# Minibinder variants against the ubiquitin-like domain of mouse Ubiquitin-associated domain-containing protein 1

Target domain: LRLHICAADGAEWLEEATEDTSVEKLKESCLKHGAHGSLEDPKNVTHHKLIHAASERVLSDSKTILEENIQDQDVLLLIKKRVPS

Starting binder, 89 residues: SNRIREIRRKFENAAERKGVPPEARRRLRRRLERILREIARELRKMERSGDYDGILIYKATVNHGGYTYTIYFAANGYEAMVWIQPRPQ

Backbone model:
Amino acid sequence: LRLHICAADGAEWLEEATEDTSVEKLKESCLKHGAHGSLEDPKNVTHHKLIHAASERVLSDSKTILEENIQDQDVLLLIKKRVPS
Amino acid sequence: SNRIREIRRKFENAAERKGVPPEARRRLRRRLERILREIARELRKMERSGDYDGILIYKATVNHGGYTYTIYFAANGYEAMVWIQPRPQ
């Protein structure tokens, strides 16, 4: 699968995944990729959410691409959550 | 309202970046403005209650010139994002 990732600063790129890829692993890949400097620390996985744009759902980290019913070419939005103080 | 201004700015930037025609942009802007009051209210509720894990998610669609233009929006207390997807009908 090729998925369109959109970050809050307007960065867009493609992430490749298989149906068995977990949302957590996909987030790690997005954060590690760090395209355009918006995502700098892979350890921030728990501080970010992936949103399935078409269904307007926050994806569950423990589920796979298949379990979340994500299709090829789907758009995923990557947004930060509040960092605990 | 700093978040609301950020949303408006990001919408205009996204529309420009994706080459959204003026009429489609105007229609999308109208849809966004209608929900901005709800967005502002919900963000204030999150702040008052200390709920900073919540995320507001919206989408809206207009058809124009053989294309469908969908705006995707997400926001919380830290940031907002706006993304526009043109698709042929």

The site lay mostly on the target's strands. Target C6, A7, A8, I51, V75, L77 and I79 formed a largely nonpolar surface, bordered by charged E12, K49, E56 and K80 through R82. The binder met it with three strands, nearby loops and its first helix.

Nothing was measured in the lab: every structure and effect was computed. Each round started from the best design so far, called the baseline, and was judged against it.

## Binder strand 3 and its neighbour

Round 1 combined E79H and W83N. Once both were made, the predicted interaction stayed about the same. Binder H79 kept contact with target I79 and K80 but lost A8 and the hydrogen bond to the K80 backbone. Binder N83 kept target C6 and a hydrogen bond to E12 but no longer reached V75. Neither change was carried forward.

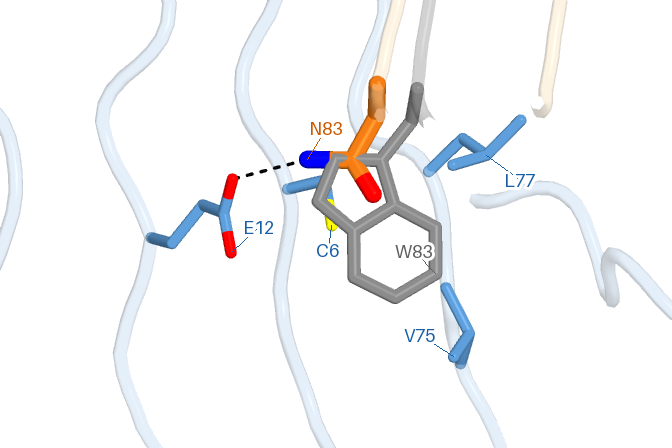
W83N beside target C6, E12, V75 and L77, with the old side chain gray, the new one orange and target residues blue. Here and below, any dashes link polar atoms that lie close in one sampled model; the discussion ignores those that don't recur across predictions.

Round 2 paired E79Q with M81V, which on this prediction would make binding stronger. Binder Q79 kept the glutamate's contacts without its charge. Binder V81 covered target C6, A7, A8 and L77, as methionine had, and added I79. A compact branched side chain may have fitted better, though this round could not divide the credit. Both changes entered the baseline.

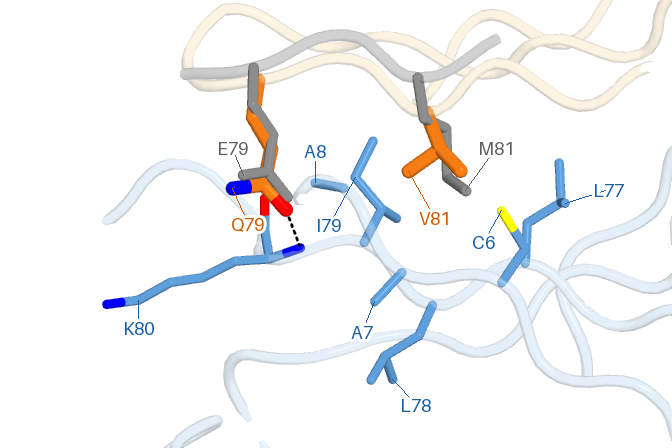
M81V and E79Q against target C6 through A8 and L77 through K80.

With A75K in round 3, predicted binding suffered. Both alanine and lysine only grazed target I79, but binder Y52 lost target P84 and binder I55 lost target I79. The long, charged side chain may have disturbed the nearby loop. Alanine stayed.

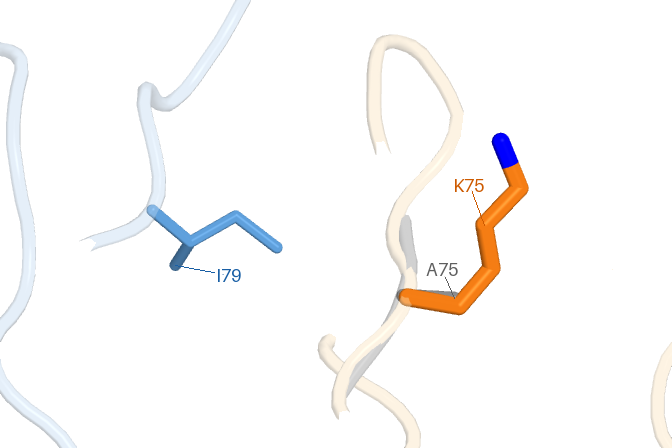
A75K near target I79.

Upon W83N alone in round 4, the complex was predicted to form more readily. Tryptophan had rested on target C6, E12 and V75; asparagine kept C6 and hydrogen-bonded to E12. Binder Y72 and Q85 took over target V75, and Q85 also bonded to E12, although two salt bridges were lost elsewhere. A small polar residue apparently suited this edge, a benefit that E79H or the different background may have masked in round 1. N83 joined the baseline.

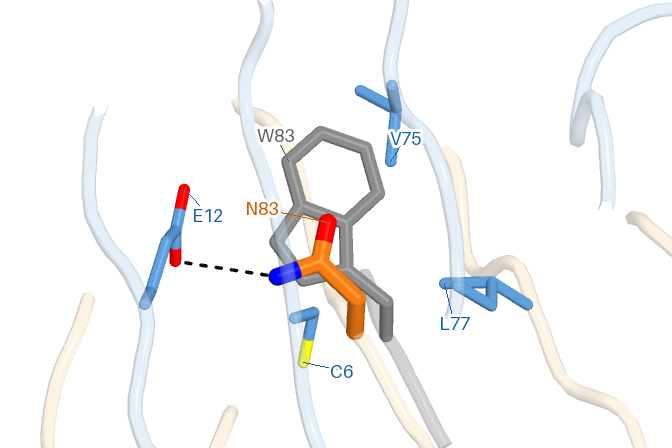
W83N with target C6, E12, V75 and L77.

## The nonpolar centre and its rim

For the K59E variant of round 5, the computed strength of binding persisted. Binder K59 had touched target A54 and E56 and hydrogen-bonded to the A54 backbone, whereas glutamate simply lay against A53 and A54. The bond seemed dispensable, or was offset by new packing from binder I57 and A74. Lysine was retained.

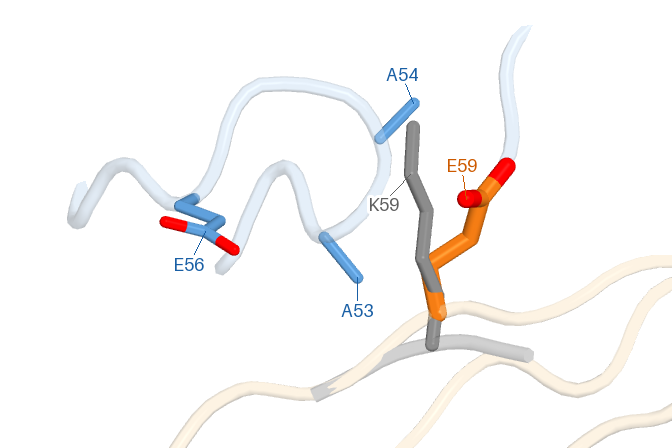
K59E beside target A53, A54 and E56.

Once V81M was made in round 6, the predicted interaction was severely undermined. Methionine touched all of valine's partners plus target L78, while binder N76 lost target I79. Longer reach evidently did not mean better fit, and this single change suggested that valine had mattered in round 2. V81 stayed.

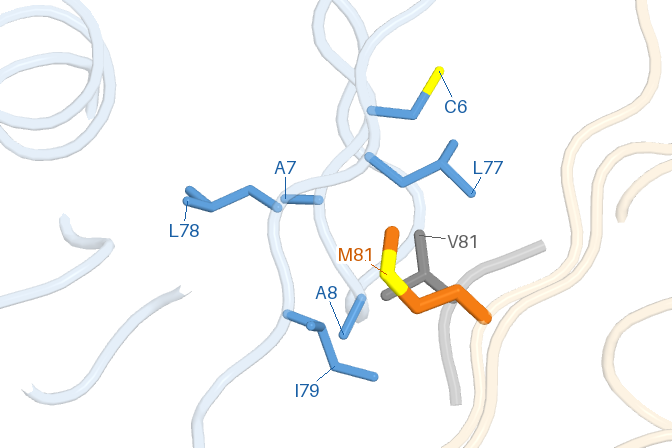
V81M among target C6, A7, A8, L77, L78 and I79.

Round 7 combined K18Y and V81L, which on this prediction would make binding much weaker. Binder Y18 replaced a salt bridge to target E12 with a hydrogen bond and packing. Binder L81 kept target A7, A8 and L77 but lost C6 and I79. The missing charge pair, leucine's shape or both could have been responsible, and neither change was kept.

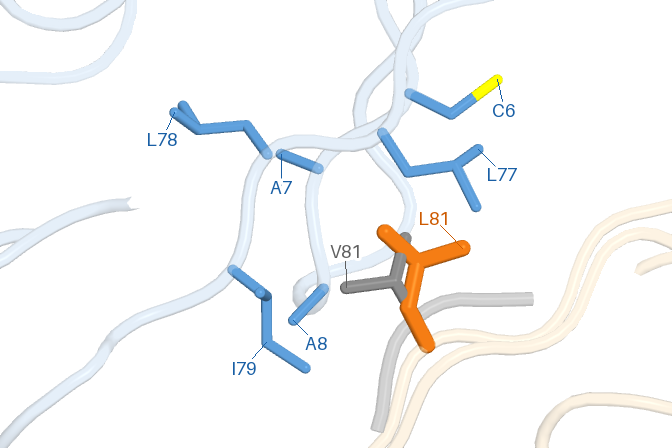
V81L facing target C6 through A8 and L77 through I79.

With I55W in round 8, modelled binding suffered. In this binder loop, isoleucine had contacted target K49, I51 and I79, and tryptophan added V58 and K81. Binder N76 lost target I79, but that also happened in harmless variants. The ring may have been too bulky despite its extra contacts, and I55 remained.

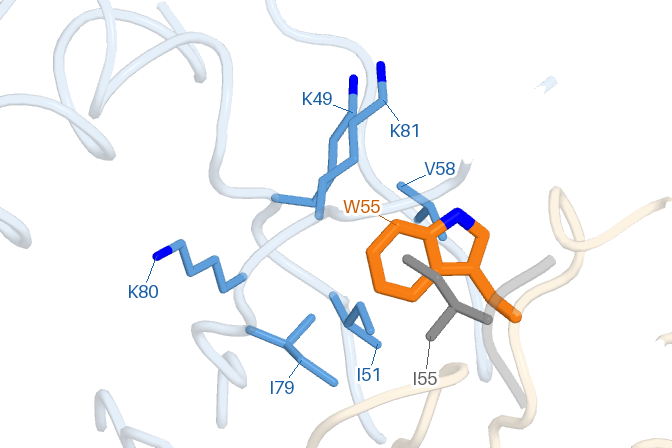
I55W amid target K49, I51, V58, I79, K80 and K81.

Upon F73Y in round 9, the complex was expected to form about as readily. Either ring on binder strand 2 only brushed target L77, and the added hydroxyl found no target partner. The baseline stood.

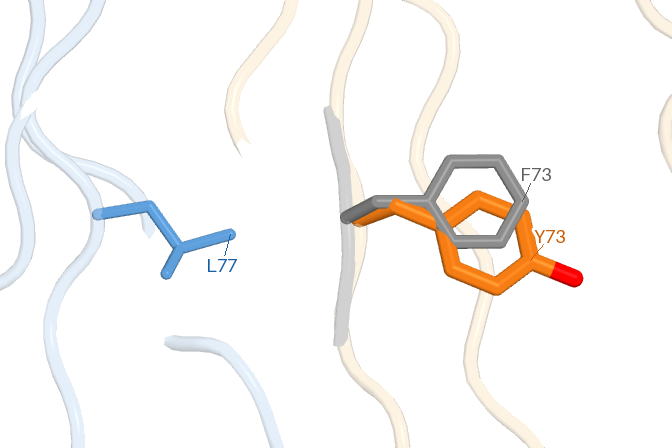
F73Y near target L77.

For the V81S variant of round 10, the predicted strength of binding shrank. Serine only skimmed target C6, A7, A8 and L77, and target I79 lost contact with binder positions 55, 76 and 81. Serine was probably too small and polar for this patch, just as methionine seemed too long. Valine was kept.

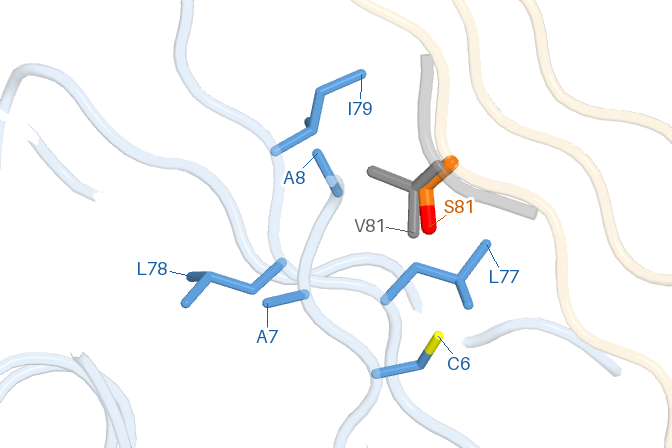
V81S opposite target C6, A7, A8, L77, L78 and I79.

## The edges near target A54, Q73 and E12

Once Y72W was made in round 11, the modelled interaction was undermined. Tyrosine had spanned target A53 and V75, whereas tryptophan lay on A53 and A54. Binder K59 gained a salt bridge to target E56, but it and binder R87 lost their hydrogen bonds to the target backbone. The larger ring may have shifted how the sheet sat, and Y72 stayed.

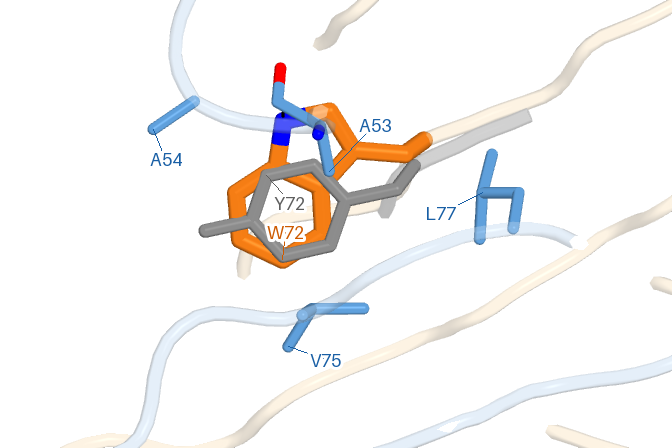
Y72W with target A53, A54, V75 and L77.

Round 12 joined A75V and Q85R, which were predicted to make binding weaker. Binder position 75 still hardly reached target I79. Binder R85 kept target V75 but traded the hydrogen bond with E12 for one to the Q73 backbone, which binder R87 lost. The cost could not be assigned to either change, and both were dropped.

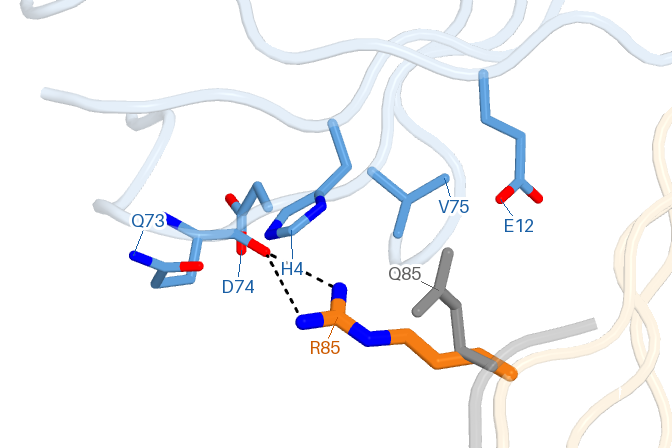
Q85R beside target H4, E12, Q73, D74 and V75.

With K10R and N83E in round 13, predicted binding was essentially unaffected. Binder R10 kept the hydrogen bond to the target A8 backbone and added contact with D9. Binder E83 stayed on target C6 but put a negative charge near E12 in place of a hydrogen bond. A gain and a loss may have cancelled, or both may have been small. The baseline did not move.

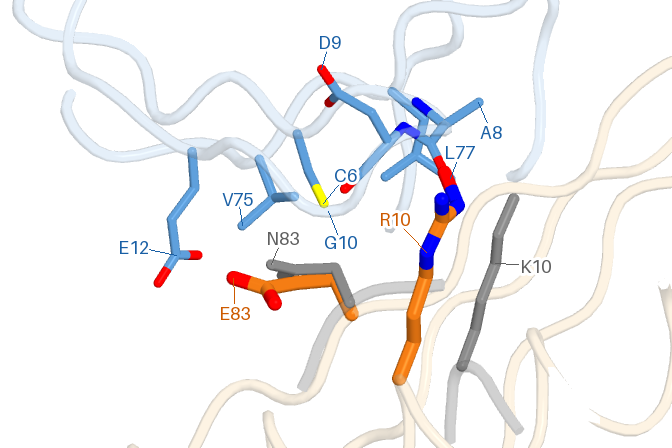
N83E and K10R near target C6, A8, D9 and E12.

Upon R87H in round 14, the modelled complex formed about as readily. Arginine's hydrogen bond to the target Q73 backbone disappeared and histidine found no lasting contact, suggesting that this outlying bond contributed little. R87 remained.

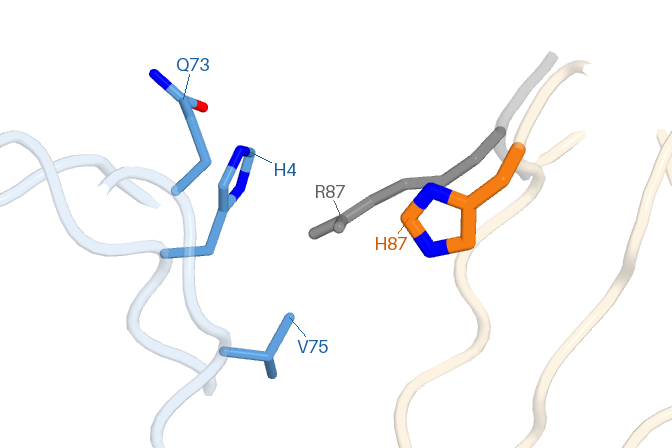
R87H near target H4, Q73 and V75.

For the K59R variant of round 15, the expected strength of binding persisted. Arginine kept the bond to the target A54 backbone and formed a salt bridge with E56. Together with K59E, this implied that charge mattered little here. K59 stayed.

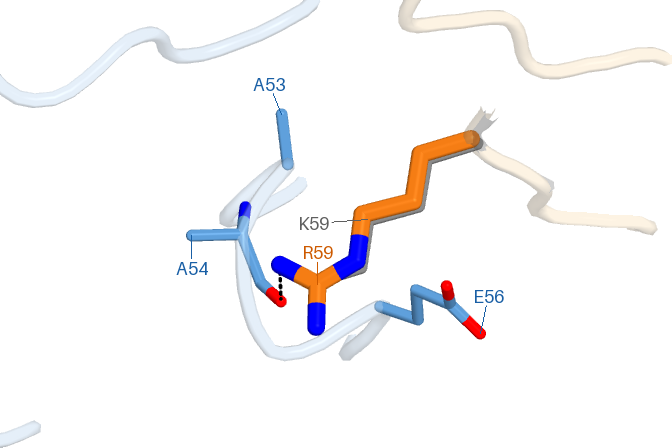
K59R alongside target A53, A54 and E56.

## Binder strand 2 over target L77

Once F73I was made in round 16, the predicted interaction was strengthened. Isoleucine, like phenylalanine, made only glancing contact with target L77, so the contacts did not explain the gain. Better packing within the binder was one possibility. I73 entered the baseline.

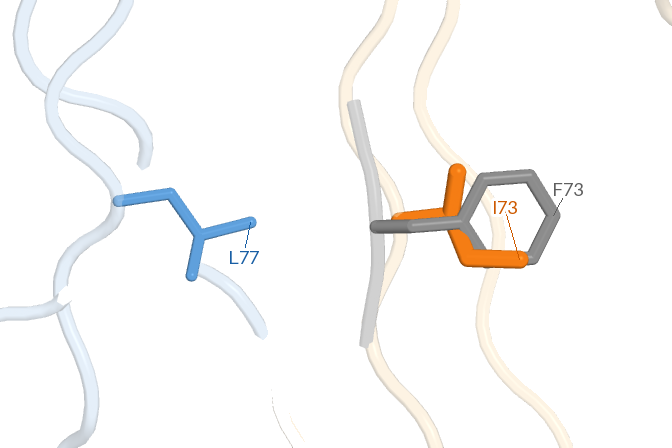
F73I beside target L77.

Round 17 tried A74M, which on this prediction would make binding far weaker. Alanine had sat lightly over target I51, L77 and I79. Methionine pressed on all three, while binder I55, I57 and K59 lost contact with target I79, R57 and A54, respectively. The larger side chain probably wedged the surfaces apart, and A74 was kept.

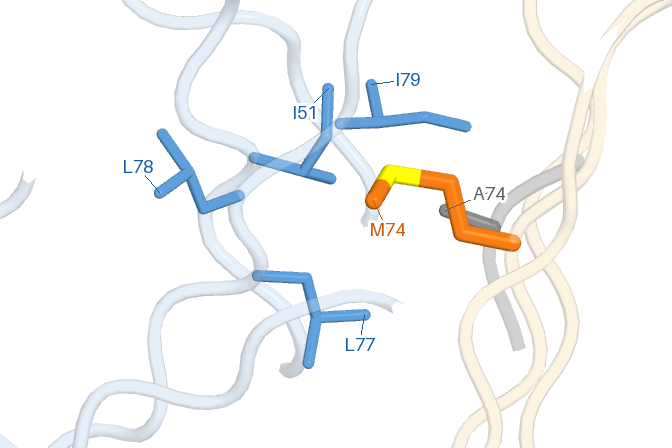
A74M against target I51, L77, L78 and I79.

## The whole interface

The best design carried F73I, E79Q, M81V and W83N, and was predicted to bind far better than the start, with a confidently modelled interface.

Final binder: SNRIREIRRKFENAAERKGVPPEARRRLRRRLERILREIARELRKMERSGDYDGILIYKATVNHGGYTYTIYIAANGYQAVVNIQPRPQ

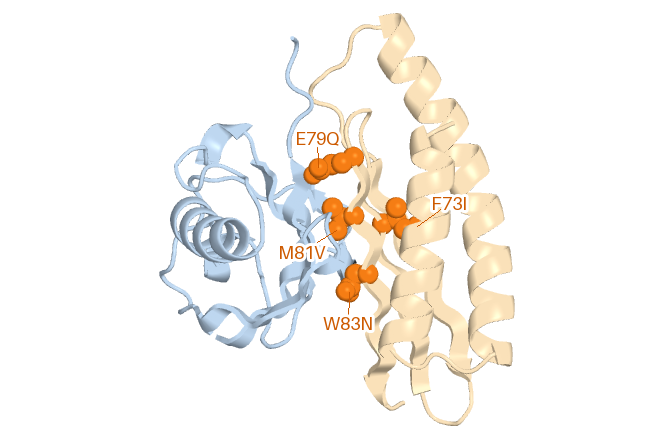
The final complex, with the target pale blue, the binder pale orange and side chains that differ from the start as orange spheres.

The predictions favored a close, flat fit over the target's nonpolar strands. At the centre this meant valine at binder position 81, with I55 and I57 covering target I51, and Y72 spanning target A53, V75 and L77. Isoleucine was preferred to an aromatic ring at binder position 73. Around target E12, the favored design placed a small neutral amide at position 83, along with Q85 and the positive K18. Binder N76 and Q79 hydrogen-bonded to the target K80 backbone, and binder Y52 and Y78 lay against target R82, though none of these four was tested alone.

Binder positions 59 and 87 tolerated the substitutions tried. The predictions argued against extra bulk at binder positions 55, 72 and especially 74, against lysine at 75, and against either a long or a small polar side chain at 81, even where a larger residue touched more of the target.